How can a binder grip a surface where greasy side chains lie interspersed with charged and polar ones? It must cover the hydrocarbon without leaving a charge or hydrogen-bonding group stranded away from water. That is the problem posed by ribonuclease P protein component 4 from Candidatus Helarchaeota archaeon, at a site made of helices, a strand and a loop.

The target sequence is: MANRIIKRKKFIKKIASEQIIVLFEQAKQIFKEDPGKSQRYTDMARAISKKCKARIPGQYKIQICRHCKSYLMPGKNCRIRIRSNKKRHMTITCFNCKKSTRYYY

The starting binder is a nanobody: QVQLQESGGGLVQPGGSLRLSCAASGDISSFITMGWYRQAPGHQRELVAVKTSGGTTAYTESVKGRFTISRDNARKMVYLQMNSLKPEDTAVYYCNASVLVRRGGYLGWYDYWGQGTQVTVSS

The predicted pose of the binder on its target:
């Protein structure tokens, strides 16, 4: 029945979304002690998002370099600058790959 | 400055229930996440439950089905209802809030923590 498949897909996405959040919170918690483990948690969250088609919440998307996929901690391996010229935005510069990403908000 | 104050800890028997409360005050613009962590002696602090500003909740595996996080935005409160408590839940429980805070022309990621409230589950 198509209804059972739709309900199962929604349940899987719900579980995946919860796991994504847990992994990002764990990555944040361990970053100073073990940046490599922090990156592994981040990579796991990205893999779950792709496999289960579960969206990563926007607040966690800014914690991943869009170019090299490094976990980002301001003041350690990236810089976030606020700009208020014509349109209000933030610019995140990743120190691992040296590329910048702009987010409007 | 953000200040967090936990309450509701105590001594309970296995199978019992407790409700932890966390009141937030200070320079509150918007919290990205609020949640609960716990730390038992000799262990690292671990995530228990978190609720995002978008309303999504997540729990560590060992508490799923037993603990419920909830949030009262108007009163700036977050709660943790703990049911079916086990001795391994014994820990100091800390309220946490995570915020992107503007300092000069830059944003910094800041975590604020409460002082902790002791939960002891013992026969």
């Amino acid at each position: 029945m198509a209804n059972r498949i739709i309900k199962r897909k929604k349940f899987i996405k719900k579980i995946a979304s919860e796991q994504i959040i847990v992994l990002f919170e764990q990555a944040k918690q361990i970053f100073k002690e073990d940046p490599g483990k922090s990156q592994r948690y981040t990579d796991m969250a990205r893999a779950i998002s792709k496999k289960c088609k579960a969206r990563i919440p926007g607040q966690y998307k800014i914690q991943i370099c869009r170019h090299c996929k490094s976990y980002l901690m301001p003041g350690k391996n990236c810089r976030i600058r606020i700009r208020s010229n014509k349109k209000r935005h933030m610019t995140i510069t990743c120190f691992n790959c040296k590329k910048s990403t702009r987010y409007y908000y | 400055q953000v200040q967090l104050q936990e309450s509701g800890g105590g001594l309970v028997q296995p199978g019992g229930s407790l409700r932890l409360s966390c009141a937030a005050s200070g320079d509150i613009s918007s919290f990205i996440t609020m949640g609960w962590y716990r730390q038992a002696p000799g262990h690292q602090r671990e995530l228990v439950a978190v609720k995002t500003s978008g309303g999504t909740t997540a729990y560590t595996e060992s508490v799923k089905g037993r603990f419920t996080i909830s949030r009262d935005n108007a009163r700036k409160m977050v709660y943790l209802q703990m049911n079916s408590l086990k001795p391994e839940d014994t820990a100091v429980y800390y309220c946490n809030a995570s915020v992107l805070v503007r300092r000069g022309g830059y944003l910094g990621w800041y975590d604020y923590w409460g002082q902790g409230t002791q939960v002891t589950v013992s026969s």

All structures and outcomes here come from structure prediction, and real binding may differ. Residues are numbered sequentially along each chain, not by an antibody scheme. Each design is built on and compared with the baseline, the best design so far.

## Leucine at 53

Q: What does S53L do in the binder's CDR2?

A: Predicted binding is essentially unchanged. Serine and leucine both merely graze the target's Gln59, so the added hydrocarbon finds little to cover. The starting design remains the baseline.

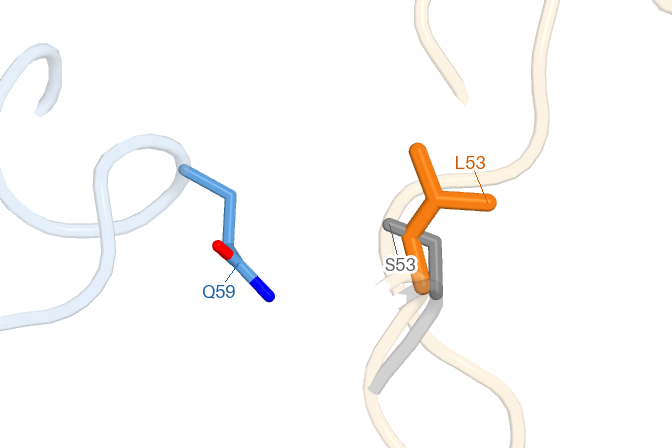
S53L beside Gln59, with the old side chain gray, the new one orange and target residues blue. Each close-up shows one of several predicted models, with close polar atoms joined by dashes; the text counts only contacts that most of the models share.

## Tyrosine at 111

Q: How does D111Y in CDR3 fare?

A: It brings a large predicted loss. The binder's Asp111 forms a salt bridge with the target's Lys28, which neutral tyrosine cannot do. The variant has no reliable pose, suggesting that this charge pair helps anchor the loop. Asp111 stays.

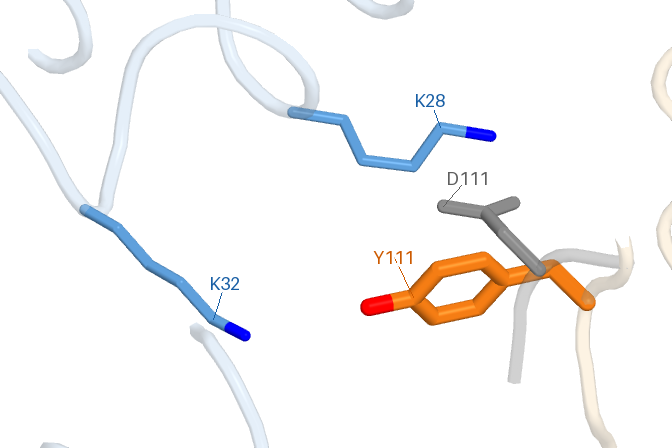
D111Y overlaid near the target's Lys28 and Lys32.

## Positions 59 and 105

Q: What comes of Y59V/G105L, in CDR2 and CDR3?

A: The pair is predicted to boost binding and enters the baseline. Leu105 keeps glycine's backbone hydrogen bond to the target's Ile82 and adds packing against its Arg81, whose long stem can accommodate hydrocarbon. Binder position 59 only brushes the target's Val22, before and after. The new packing may help, but neither mutation is tested alone.

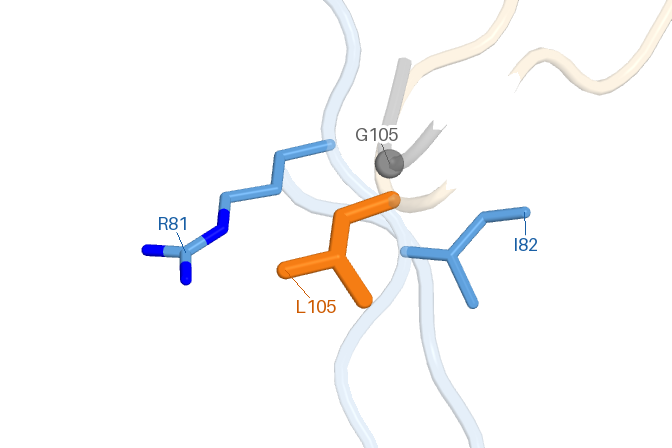
G105L with the target's Arg81 and Ile82.

## Serine at 56

Q: What happens when T56S removes a methyl group from CDR2?

A: The result is a predicted gain, and Ser56 is carried forward. Packing against the target's Ile21 dwindles, but the binder's Thr52 and Ser53 both gain hydrogen bonds to the target's Gln59. The smaller residue may let the loop settle differently. Leu105 loses its packing on the target's Arg81 at the same time.

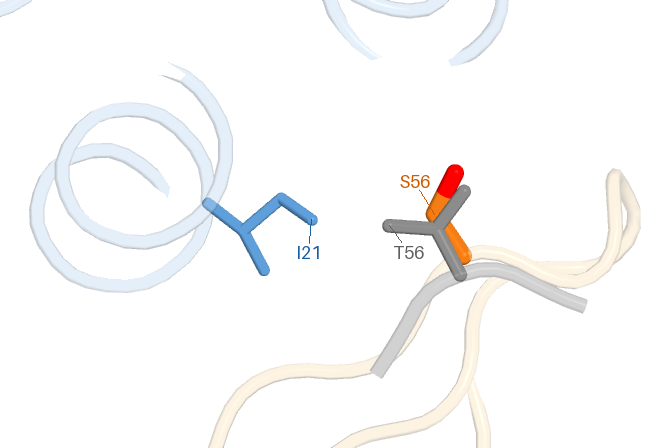
T56S next to the target's Ile21.

## Leucine at 53, revisited

Q: What does S53L do in this baseline?

A: This time the predicted effect is negative. Ser53 now hydrogen-bonds to the target's Gln59, which a leucine side chain cannot do, and neighboring Thr52 loses its bond too. The same mutation probably costs more because the serine now has a job. Ser53 stays.

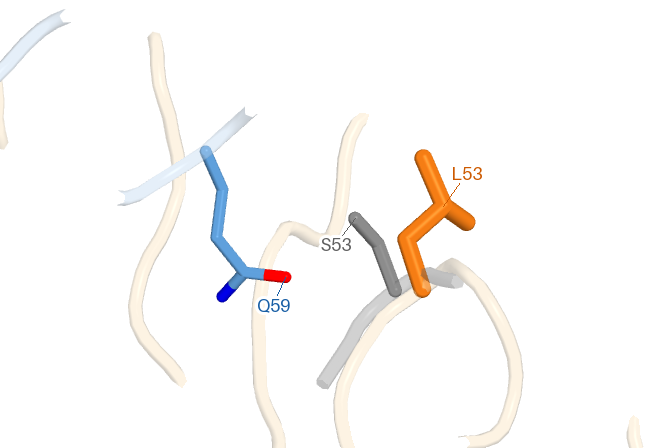
S53L and the target's Gln59.

## Aspartate at 57

Q: How does T57D in CDR2 affect binding?

A: The design is expected to be a much weaker binder and is set aside. Threonine lightly touches the target's Glu18 and Ile21, whereas aspartate brings a negative charge near Glu18. Repulsion is the likely cause.

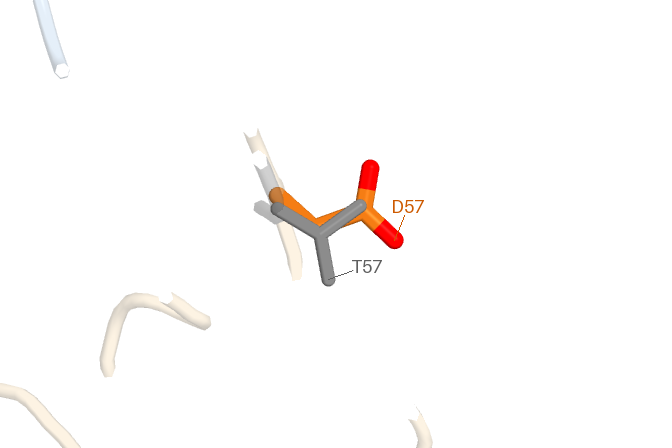
A close-up of T57D in the binder.

## Glutamate at 106

Q: What follows from Y106E in CDR3?

A: The predicted effect is neutral, so the baseline keeps Tyr106. Its ring lies against the target's Arg79 and Arg81, while glutamate packs against Arg81 alone and forms a salt bridge with it. The charge pair may just offset the lost packing and a lost hydrogen bond between binder Thr52 and target Gln59.

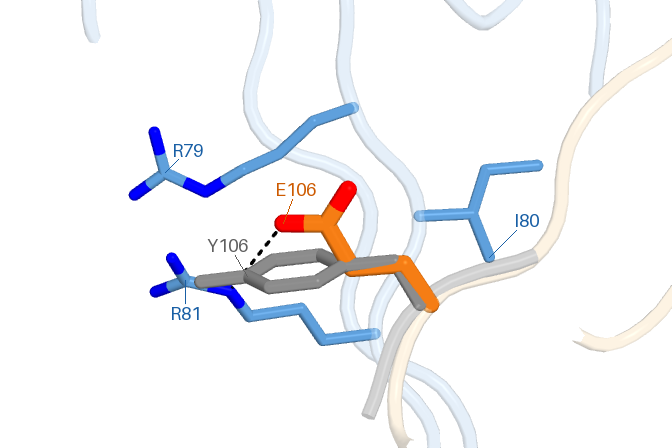
Y106E beside the target's Arg79, Ile80 and Arg81.

## Methionine at 33

Q: What is the effect of T33M in CDR1?

A: It is predicted to diminish binding sharply. Thr33 rests against the target's Tyr60, and the methionine variant yields no dependable pose. A longer side chain may not fit there, though without a pose that is conjecture. Thr33 is retained.

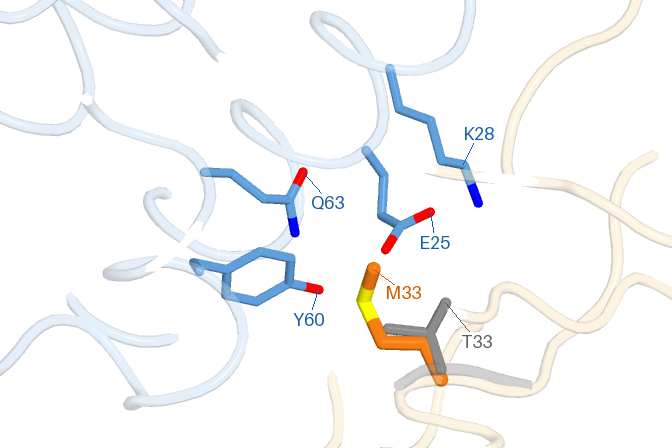
T33M overlaid among the target's Glu25, Lys28, Tyr60 and Gln63.

## Histidine at 50

Q: Where does V50H in CDR2 lead?

A: It leads to a large predicted loss and is dropped. Val50 packs against the target's Glu25. With histidine the nanobody docks differently, the new ring meeting the target's Arg40 and hydrogen-bonding to its Asp43. The original site probably cannot accommodate the larger, polar group.

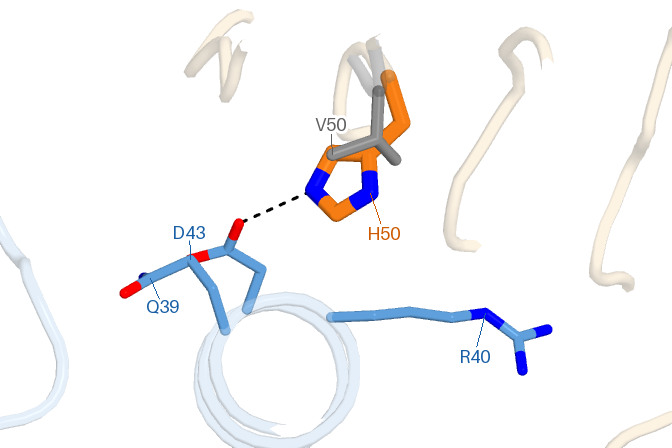
V50H, with the designs superimposed, near the target's Gln39, Arg40 and Asp43.

## Phenylalanine at 104

Q: How does G104F in CDR3 compare?

A: A weaker binder is expected, so Gly104 stays. Like glycine, the ring scarcely reaches the target's Ile82. Farther off, binder Thr52 and Ser53 lose their hydrogen bonds to the target's Gln59, although Ile32 in CDR1 gains one through its backbone. The local contacts do not explain these changes.

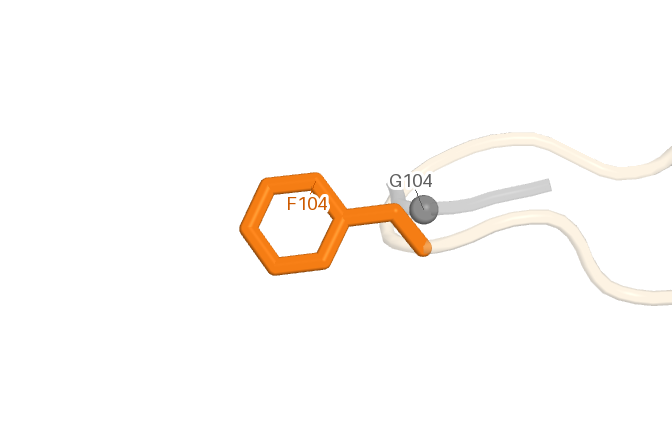
A close-up of G104F in the binder.

## Positions 96 and 106

Q: What does N96Q/Y106F do in CDR3?

A: Together they give a predicted loss, and neither is kept. Asn96 hydrogen-bonds to the target's Lys28, but the longer glutamine hardly touches it. Phe106 still lies against the target's Arg79 and Arg81, while the CDR2 hydrogen bonds to its Gln59 disappear. Gln96 is a plausible culprit, but the two effects cannot be separated.

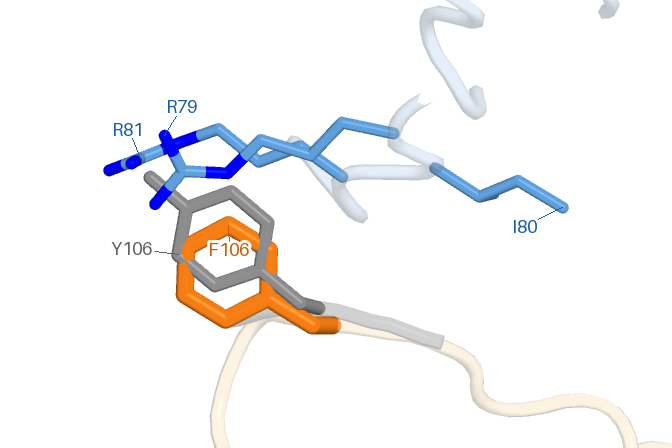
Y106F with the target's Arg79, Ile80 and Arg81.

## Aspartate at 53

Q: What about S53D in CDR2?

A: The predicted effect is strongly negative. Serine's hydrogen bond to the target's Gln59 is lost as the nanobody takes another pose, where Asp53 forms a salt bridge with the target's Arg40 and a hydrogen bond with its Tyr41. A charge seems poorly suited to the original spot, and the baseline stands.

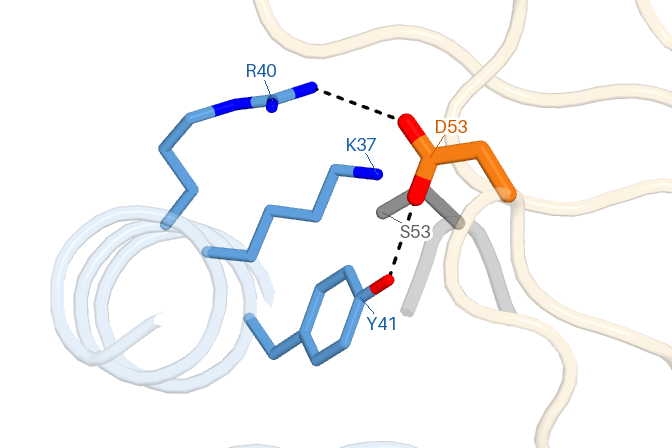
S53D, with the designs superimposed, near the target's Lys37, Arg40 and Tyr41.

## Tryptophan at 107

Q: How does L107W in CDR3 turn out?

A: It is predicted to diminish binding greatly, so Leu107 remains. Leucine packs against the target's Ile80 and Ile82 and forms a backbone-to-backbone hydrogen bond with Ile80. With tryptophan the pose shifts, and the ring lies against the target's Ile48, Lys51 and Cys52 instead. It is probably too bulky for leucine's niche.

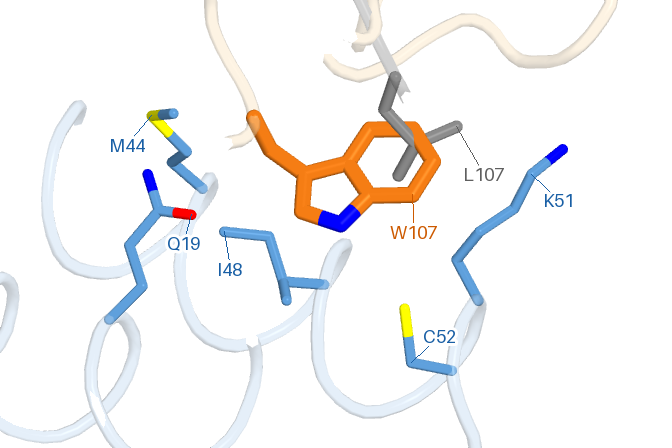
L107W, with the designs superimposed, among the target's Gln19, Ile48, Lys51 and Cys52.

## Positions 50 and 52

Q: What results from V50T/T52S in CDR2?

A: The predicted loss is large, and both are discarded. Val50 packs against the target's Glu25, while Thr52 contacts its Gln59 and Tyr60, hydrogen-bonding to the former. The variant has no trustworthy pose. Each mutation removes a methyl group that may provide close packing, but either or both could be responsible.

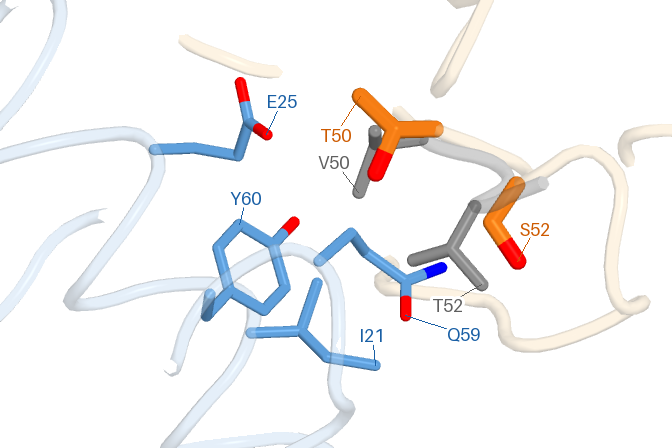
V50T/T52S overlaid near the target's Ile21, Glu25, Gln59 and Tyr60.

## Tyrosine at 108

Q: What does G108Y do in CDR3?

A: The design is expected to be a stronger binder and becomes the baseline. Glycine makes no consistent target contact, whereas tyrosine covers the target's Pro74 and Gly75, a loop surface well suited to a flat ring. Binder Leu105 and Trp109 also gain packing on target Arg81 and Lys28, respectively. Such gains apparently outweigh the hydrogen bonds lost from binder Tyr37 to target Glu25 and from binder Thr52 to target Gln59.

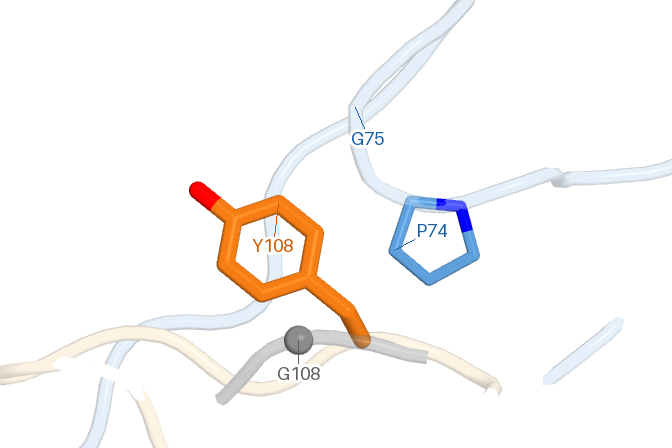
G108Y with the target's Pro74 and Gly75.

## Phenylalanine at 108

Q: What happens when Y108F removes that ring's hydroxyl?

A: The predicted effect is negative, and Tyr108 is kept. Phenylalanine still covers the target's Gly75 but loses its Pro74. The hydroxyl may help position the ring, although no hydrogen bond is evident.

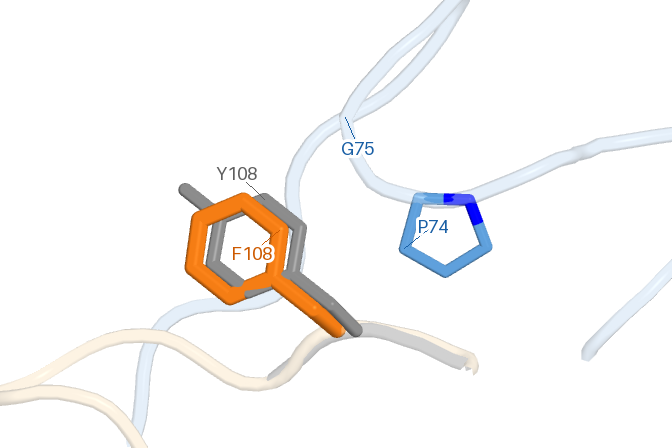
Y108F with the target's Pro74 and Gly75.

## What the target wants

The best design carries T56S/Y59V/G105L/G108Y. It has a confidently modelled interface and a large predicted gain over the start.

Its sequence is: QVQLQESGGGLVQPGGSLRLSCAASGDISSFITMGWYRQAPGHQRELVAVKTSGGSTAVTESVKGRFTISRDNARKMVYLQMNSLKPEDTAVYYCNASVLVRRGLYLYWYDYWGQGTQVTVSS

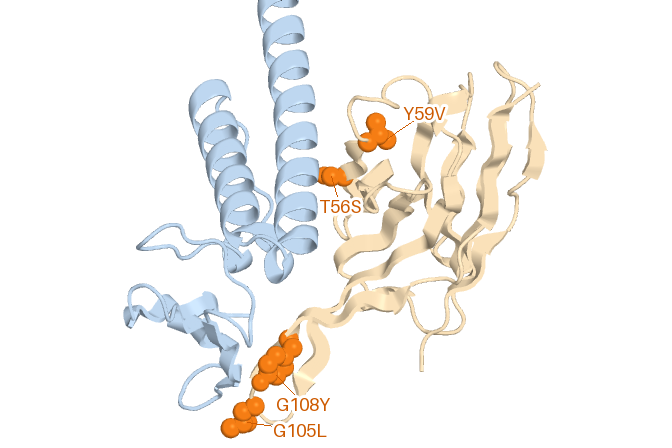
The final complex, with the target pale blue, the binder pale orange and the mutated side chains as orange spheres.

The predictions favor a CDR3 that pairs with the target's strand, through backbone hydrogen bonds from Leu105 to Ile82 and from Leu107 to Ile80. Binder position 107 suits leucine, while 106 accepts either tyrosine or glutamate beside the target's arginines. Tyrosine at 108 covers the target's Pro74 and Gly75, with the binder's Trp109 packing alongside. The target's Lys28 calls for polar partners, supplied by the binder's Asp111 and Ser98.

Against the target's helices, the predictions favor compact binder residues: Thr33, Val50, Thr52 and small, uncharged serines at 53 and 56. Near the target's Glu18, the final model places the binder's Lys64 in a salt bridge.

They disfavor aspartate at binder positions 53 and 57, extra bulk at 33, 50, 104 and 107, and trading the charge at 111 for a ring. Added size is best rewarded where it reaches uncovered target surface while the existing pose holds.